An arginine projects from a helix of the peptide maturation system acyl carrier-related protein of Dorea longicatena, placing a positive charge beside a row of hydrophobic side chains. This surface is the target, and the binder is a nanobody. Nothing here is measured in a laboratory: every structure is predicted, and every effect is judged by computation.

Target sequence: MNEEEKLKQIIIKVGGDYEYIRAHPKEKLLGRKIGLWARDLLIIYFEIKKELNINIPENMIINGEFDTYEGIEKIVMDN

Starting nanobody: QVQLVESGGGLVQAGDSLRLSCAASGRLPGVQFDGWFRQALGKEREFVAVIDNSDGGTYYTDSVKGRFTISRDNAKNTVYLQMNSLKPEDTAVYYCARIRMFFGGVTDSGGIRFYWGQGTQVTVSS

Modelled complex:
């Protein structure tokens, strides 16, 4: 399973609409249109680190790179 | 300055159970999640379990599902990890965490803040 497919399954696991989210990569994941919750982002963070064997520093989350699909995809593809 | 103190670790044999506890020395306002993590020798710290303080919902890494249970006693500000059917691969230093998430405004970024304990060693012999 490639990295994009793993990311898709992680987003589906938390109840995200993957096709809409992928099509709107700059939309805020916690915004009203996508509607994910803080718990969902936390789970996505844990699942990416585990399933993709990627070390994501906590400061990267604090700096806001983890609040859109574009940010998450960049983290996944650059590792 | 609030400290998190883990207890309950030790040396056990495969198949045994242990219960870890993590008490905070004071209150941590704004914490939304309590979690357990572990770090085996030579590996990165990995997620084990988290509990959502708002509704008690839980989430576990796959390797511990059905064997480990996270729970919280709000009155004691204590989180527990019940570890059943322990395996040698569960050997690690176990850390508790309190997790606070920040959500930014229109122009601000969000983030995650972890408050870590000092760790407790769990060793499972075969």
């Amino acid at each position: 399973m490639n990295e994009e497919e793993k990311l898709k399954q992680i987003i589906i696991k938390v109840g995200g609409d993957y096709e809409y989210i992928r099509a709107h990569p700059k939309e805020k994941l916690l915004g009203r249109k996508i509607g994910l919750w803080a718990r969902d982002l936390l789970i996505i963070y844990f699942e990416i680190k585990k399933e993709l064997n990627i070390n994501i520093p906590e400061n990267m989350i604090i700096n806001g790179e983890f609040d859109t699909y574009e940010g998450i995809e960049k983290i996944v593809m650059d590792n | 300055q609030v400290q998190l103190v883990e207890s309950g670790g030790g040396l056990v044999q495969a198949g045994d159970s242990l219960r870890l506890s993590c008490a905070a020395s004071g209150r941590l306002p704004g914490v939304q999640f309590d979690g357990w993590f572990r770090q085996a020798l030579g590996k990165e710290r990995e997620f084990v379990a988290v509990i959502d303080n708002s509704d008690g919902g839980t989430y576990y890494t796959d390797s511990v599902k059905g064997r480990f249970t996270i729970s919280r006693d709000n009155a004691k500000n204590t989180v527990y990890l019940q570890m059943n059917s322990l395996k040698p691969e569960d050997t690690a230093v176990y850390y508790c965490a309190r997790i606070r998430m920040f959500f930014g405004g229109v122009t601000d970024s969000g983030g995650i803040r972890f408050y870590w304990g000092q760790g407790t060693q769990v060793t499972v012999s075969s």

Numbering runs sequentially along each chain, without an antibody scheme. At the start, binder Asp52 and Asp55 in CDR2 form salt bridges with that arginine, target Arg39. Binder Phe37, Phe47 and Val50 gather around target Phe46, while CDR3 reaches across target Leu42 toward Asn63. Each step alters the parent sequence, meaning the best design so far. Substituted residues always belong to the binder, and the partners they touch to the target.

## Step 1: Gly57 and Ile112

Tyrosine goes in place of Gly57, which has no lasting target contact, and asparagine in place of Ile112, which rests on Ile61. Computed binding goes down sharply, and the parent sequence stays. No reliable complex is predicted, so the cause is uncertain, though asparagine may suit the hydrophobic Ile61 poorly.

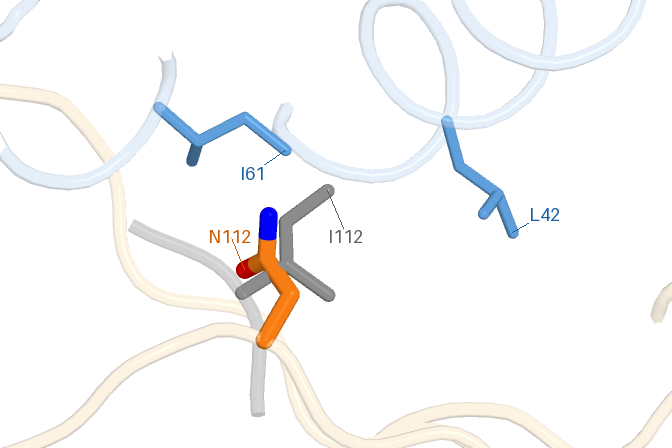
Asparagine (orange) in place of Ile112 (gray), with target Leu42 and Ile61 (blue). Throughout, dashed lines are the polar contacts of just the one model drawn; the text counts only contacts that most of the models share.

## Step 2: Val50 and Ser109

This step puts phenylalanine in place of Val50, which touches Phe46, and threonine in place of Ser109, which touches Asn63. The modelled interaction gets stronger, and both substitutions enter the parent sequence. Phe50 spans Arg39, Leu42, Ile43 and Phe46, although binder Asp52 stops packing against Arg39. Thr109 simply keeps Asn63, so the ring's broader coverage of the helix is the likelier cause.

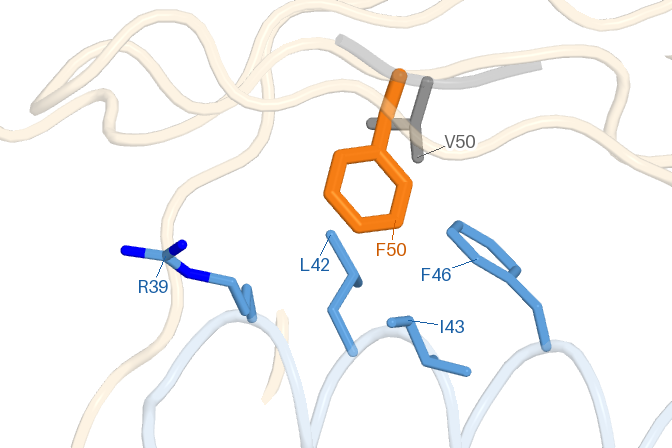
Phenylalanine in place of Val50, with target Arg39, Leu42, Ile43 and Phe46.

## Step 3: Phe33, Phe50 and Phe114

The substitutions are histidine in place of Phe33, glutamate in place of Phe50 and methionine in place of Phe114. Phe33, in CDR1, covers Ala38, Arg39 and Leu42; Phe50 lies along the same helix; and Phe114, in CDR3, meets Tyr45, Phe46 and Glu58. Computed binding falls steeply, leaving no dependable pose, and the variant is dropped. Burying glutamate against hydrophobic residues is one plausible cost.

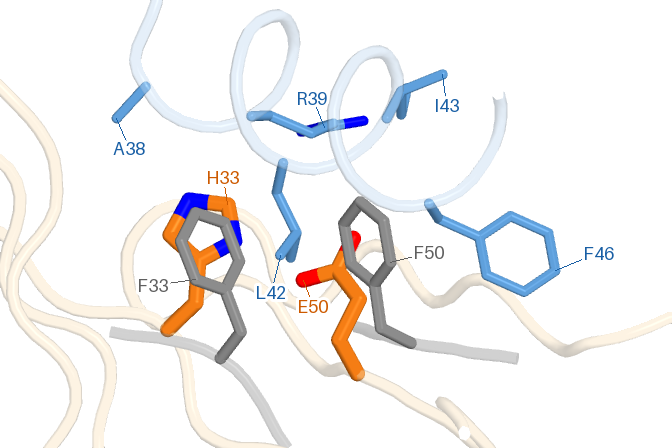
Glutamate in place of Phe50 and histidine in place of Phe33, with target Arg39, Leu42 and Phe46.

## Step 4: Phe103, Gly110 and Phe114

CDR3 receives valine in place of Phe103, asparagine in place of Gly110 and leucine in place of Phe114. Phe103 touches Leu30 and Ala38, Gly110 skims Ile61 through Gly64, and Phe114 lies against Tyr45, Phe46 and Glu58. The modelled interaction weakens, so none is kept. Val103 retains its partners, and Asn110 meets Leu30 and hydrogen-bonds to Asp67. Leu114, however, loses the target's aromatic rings, which may outweigh those gains.

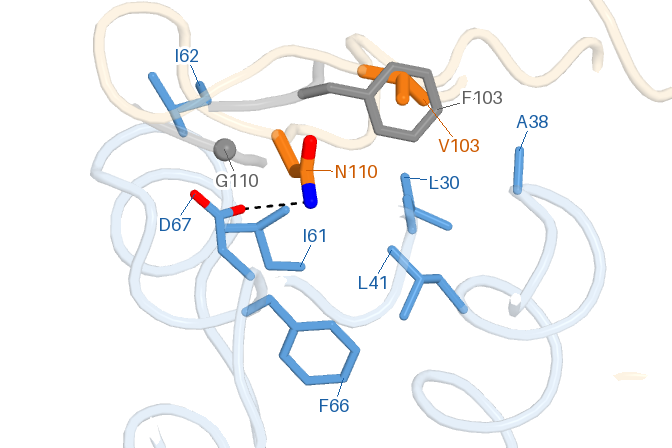
Asparagine in place of Gly110 and valine in place of Phe103, with target Leu30, Ala38 and Asp67.

## Step 5: Phe33, Thr109 and Gly110

Isoleucine goes in place of Phe33 over Ala38, Arg39 and Leu42, glutamine in place of Thr109 at Asn63, and histidine in place of the lightly engaged Gly110. Computed binding goes down, and the parent sequence stands. His110 hydrogen-bonds to Asp67, but Ile33 loses Ala38, Gln109 disengages, and binder Met101 and Ile112 lose some packing. These scattered losses probably add up.

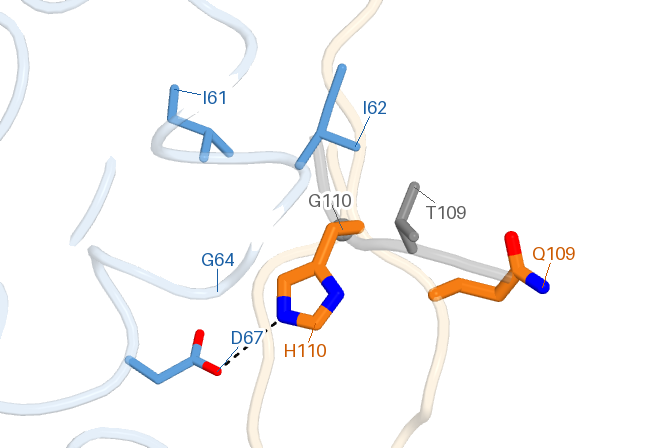
Histidine in place of Gly110 and glutamine in place of Thr109, near target Ile62, Gly64 and Asp67, with the old binder overlaid on the new pose.

## Step 6: Phe50 and Phe114

Both rings touch target Phe46 before the step puts methionine in place of Phe50 and arginine in place of Phe114. The modelled interaction gets much weaker, and the pair is discarded. No trustworthy pose emerges; a flexible chain and a charged one may be poor replacements for flat hydrophobic surfaces.

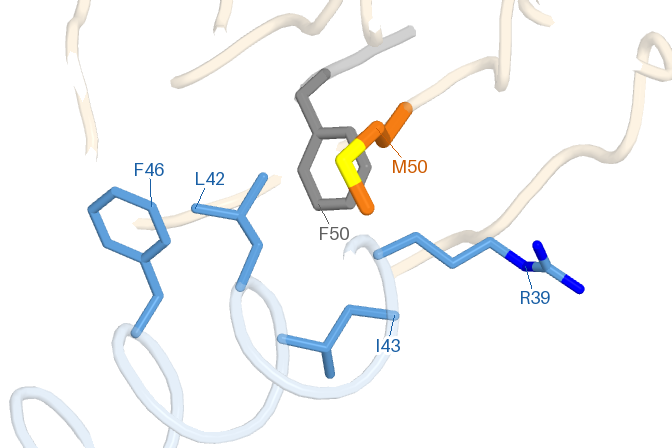
Methionine in place of Phe50, with target Arg39, Leu42, Ile43 and Phe46.

## Step 7: Met101 and Ile112

Here isoleucine stands in place of Met101, which contacts Leu41 and Leu42, and glutamate in place of Ile112, which contacts Tyr45. Computed binding declines, and neither is retained. The nanobody shifts: Ile101 meets Ile61, Glu112 finds no stable partner, and binder Phe50 leaves target Phe46. A charge at a hydrophobic position may drive the rearrangement.

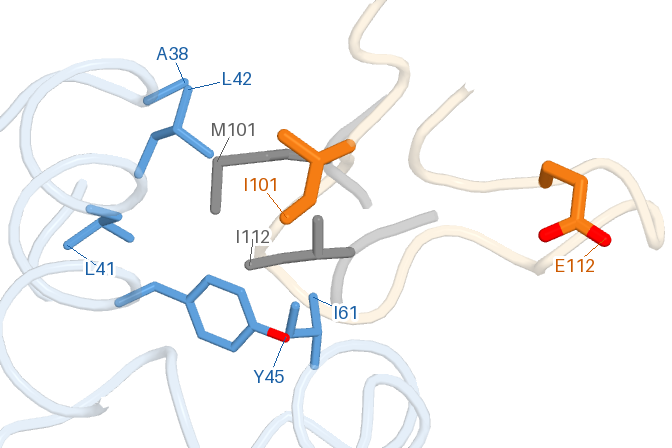
Isoleucine in place of Met101 and glutamate in place of Ile112, with target Leu41, Leu42, Tyr45 and Ile61.

## Step 8: Phe33 and Gly104

The variant has methionine in place of Phe33, which covers Ala38, Arg39 and Leu42, and serine in place of Gly104, which grazes Asp67. Its modelled interaction is weaker, so it is set aside. Met33 keeps the same partners, Ser104 has none, and binder Phe50 loses Arg39. A rigid ring at position 33 may support the neighbouring packing better.

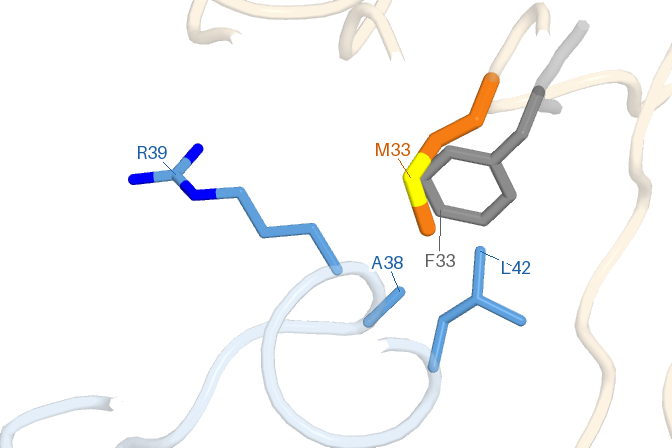
Methionine in place of Phe33, with target Ala38, Arg39 and Leu42.

## Step 9: Phe50 and Asp52

CDR2 takes arginine in place of Phe50, which spans the helix from Arg39 to Phe46, and lysine in place of Asp52, which pairs with Arg39. Computed binding drops far below that of the parent sequence, which remains. There is no convincing pose, but repulsion between the new positive charges and target Arg39 is a reasonable inference.

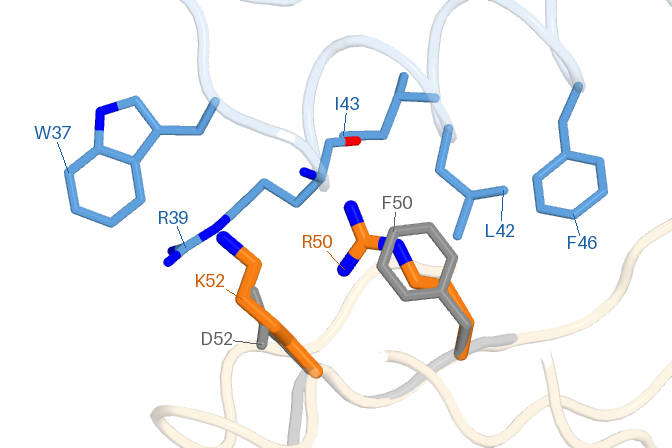
Arginine in place of Phe50 and lysine in place of Asp52, overlaid on the earlier pose beside target Arg39, Leu42 and Phe46.

## Step 10: Ile99 and Met101

Leucine goes in place of both Ile99, which touches Leu42, and Met101, which touches Leu41 and Leu42. The result is a weaker modelled interaction, and the parent sequence holds. Leu99 keeps Leu42, whereas Leu101 trades its partners for Ala38. Side-chain shape may matter, but the contacts do not settle the cause.

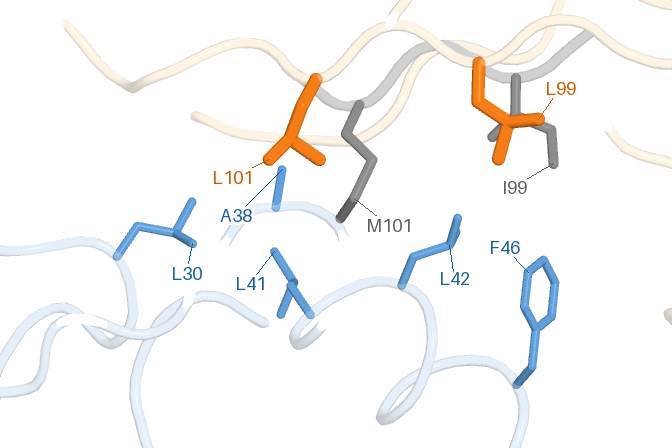
Leucine in place of Met101 and Ile99, with target Ala38, Leu41 and Leu42.

## Step 11: Gly111 and Ile112

This step puts arginine in place of Gly111, which brushes Ile61 and Ile62, and valine in place of Ile112, which rests on Tyr45. Computed binding goes down, and both are left behind. Arg111 lies against Ile62, and Val112 meets Ile61 instead of Tyr45. A shorter side chain or the loss of glycine's flexibility could be responsible.

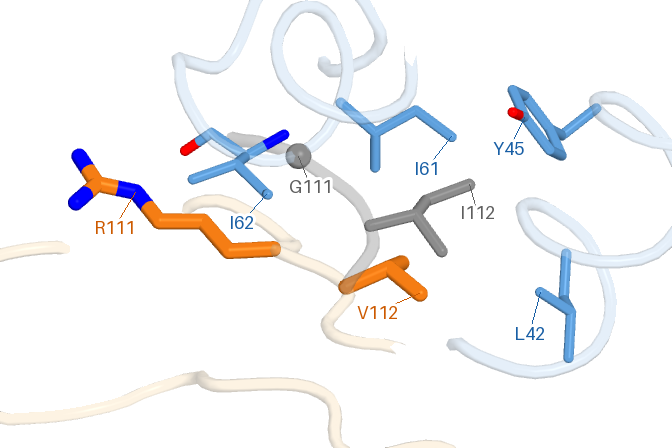
Valine in place of Ile112 and arginine in place of Gly111, with target Tyr45, Ile61 and Ile62.

## Step 12: Phe33 and Asp52

Two neighbours of target Arg39 change, with isoleucine in place of Phe33 and asparagine in place of Asp52. The modelled interaction weakens greatly, and the variant, lacking a reliable pose, is dropped. Ile33 also appears in the milder loss of step 5, which hints that removing the salt bridge adds to the damage.

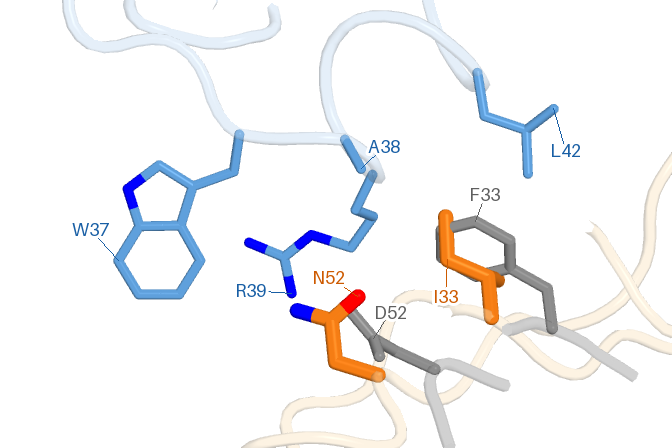
Isoleucine in place of Phe33 and asparagine in place of Asp52, with target Ala38, Arg39 and Leu42.

## Step 13: Met101, Gly104 and Thr109

CDR3 receives valine in place of Met101, glutamate in place of Gly104 and histidine in place of Thr109. Met101 touches Leu41 and Leu42, Gly104 grazes Asp67, and Thr109 meets Asn63. Computed binding goes up, and all three join the parent sequence. Val101 touches Ala38, and Glu104 has no steady partner. His109 lies against Asn63 and Gly64 and hydrogen-bonds to the Asn63 backbone, while the backbone of binder Gly110 bonds to Asp67. Better anchoring of the loop may explain the gain, though no substitution is tested alone.

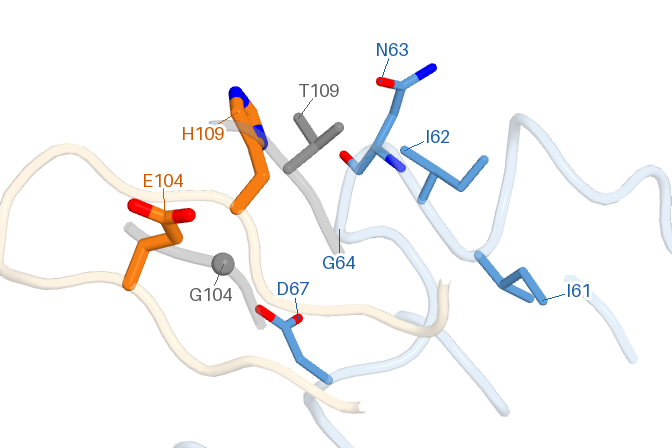
Histidine in place of Thr109 and glutamate in place of Gly104, with target Asn63, Gly64 and Asp67.

## Step 14: Asp52 and Gly110

Glutamate goes in place of Asp52, which pairs with Arg39, and valine in place of Gly110, whose backbone bonds to Asp67. The modelled interaction gets much stronger, making this the parent sequence. Glu52 keeps the salt bridge and also packs along Arg39. Val110 keeps the backbone bond and nestles against Leu41, Phe66 and Asp67. Binder His109 gains Ile62 and Asp67, although contacts with target Glu58 are lost. Both substitutions plausibly help by adding packing while preserving a polar link.

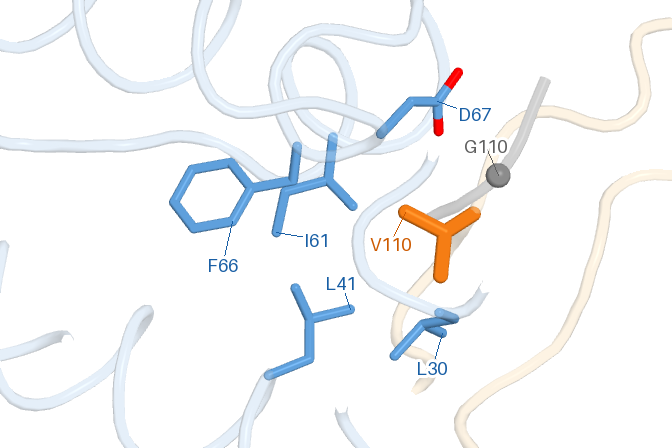
Valine in place of Gly110, with target Leu41, Phe66 and Asp67.

## Step 15: Glu52 and Phe114

The variant carries proline in place of Glu52, the partner of Arg39, and histidine in place of Phe114, which rests on Tyr45 and Phe46. Computed binding falls sharply, and neither is kept. Pro52 makes no lasting contact, binder Asp55 also loses its salt bridge, and His114 exchanges aromatic packing for hydrogen bonds to Glu58. The new hydrogen bonds apparently cannot repay those losses.

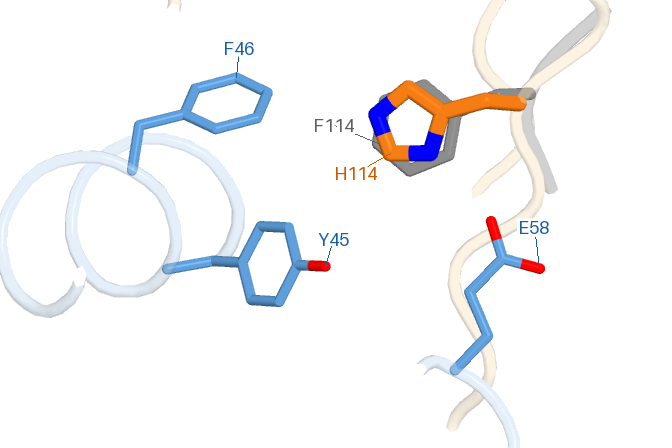
Histidine in place of Phe114, with target Tyr45, Phe46 and Glu58.

## Step 16: Asp55 and Tyr59

CDR2 takes glutamate in place of Asp55, which pairs with Arg39, and phenylalanine in place of Tyr59, which touches Ile43 and hydrogen-bonds to Glu47. The modelled interaction becomes far weaker, so the parent sequence stays. Glu55 disengages, and Phe59 touches Lys13 and Ile43 but has no hydroxyl for Glu47. Binder Asp62 also switches from target Lys50 to Lys13. Even conservative substitutions seem costly where polar contacts require exact geometry.

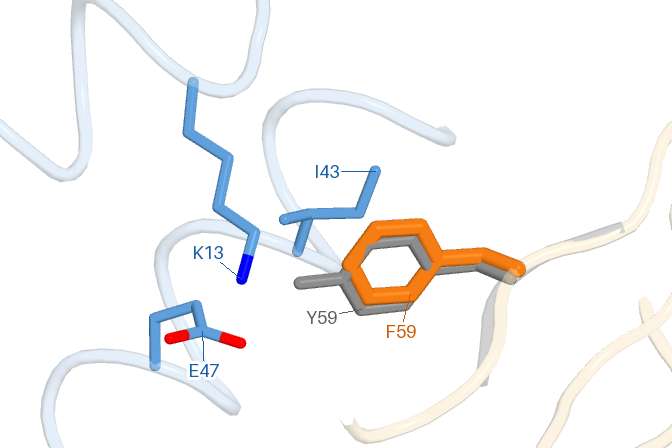
Phenylalanine in place of Tyr59, with target Lys13, Ile43 and Glu47.

## Step 17: Val110 and Phe114

Serine goes in place of Val110, which sits against Leu41, Phe66 and Asp67, and glycine in place of Phe114, which covers Tyr45 and Phe46. Computed binding plunges, and the pair is discarded. No dependable complex is predicted, perhaps because CDR3 gives up hydrophobic bulk in both places at once.

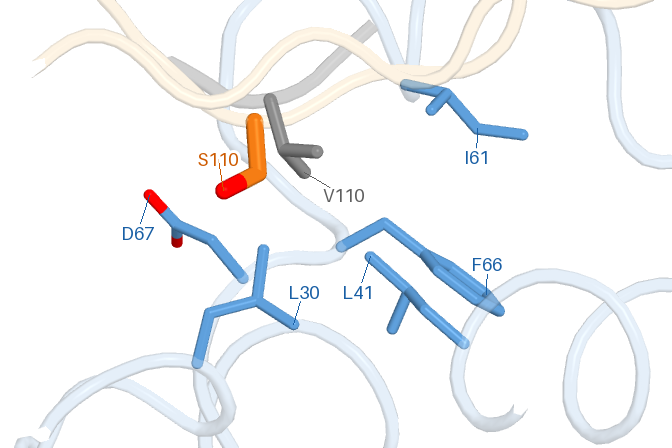
Serine in place of Val110, with target Leu41, Phe66 and Asp67.

## Step 18: Phe50, Phe103 and Asp108

The substitutions are leucine in place of Phe50, tyrosine in place of Phe103 and asparagine in place of Asp108. Phe50 spans the helix from Arg39 to Phe46, Phe103 touches Leu30, and Asp108 only brushes Lys28. The modelled interaction gets weaker, and none is retained. Tyr103 keeps Leu30 and Asn108 makes a backbone hydrogen bond to Lys28, but Leu50 reaches only Phe46, as valine did. Reduced coverage of the helix is the likely cost.

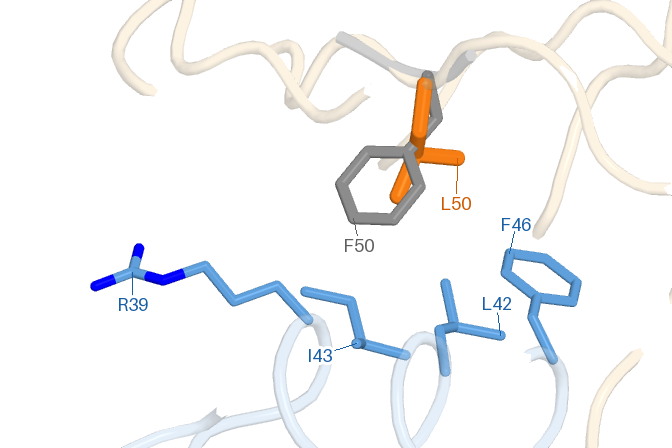
Leucine in place of Phe50, with target Arg39, Leu42, Ile43 and Phe46.

## The resulting design

The best design comes from step 14 and is predicted to bind far more strongly than the starting nanobody. It carries Phe50, Glu52, Val101, Glu104, His109 and Val110.

Final sequence: QVQLVESGGGLVQAGDSLRLSCAASGRLPGVQFDGWFRQALGKEREFVAFIENSDGGTYYTDSVKGRFTISRDNAKNTVYLQMNSLKPEDTAVYYCARIRVFFEGVTDHVGIRFYWGQGTQVTVSS

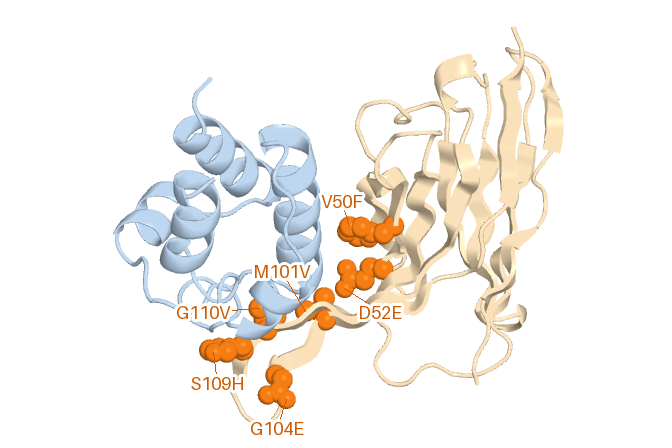
The whole final complex, with the target pale blue, the binder pale orange and side chains that differ from the start as orange spheres.

## What the target wants

The predictions favor aromatic side chains over the target's hydrophobic helix: binder Phe33 at Ala38 and Leu42, Phe50 across Leu42, Ile43 and Phe46, and Phe114 at Tyr45 and Phe46, supported by framework Phe37 and Phe47. Beside this core, they favor binder Glu52 and Asp55 around target Arg39, and the hydroxyl of binder Tyr59 facing target Glu47.

In CDR3, the favored arrangement has branched hydrophobic residues at positions 99, 101 and 112 around target Leu42, histidine at 109 near target Asn63 and Asp67, and valine at 110 against target Leu41 and Phe66.

Because the substitutions come in groups, each individual preference remains an inference. Taken together, the predictions argue against positive charge near target Arg39, charged residues in the hydrophobic core, disturbing the CDR2 salt bridges, and giving up aromatic packing for extra hydrogen bonds.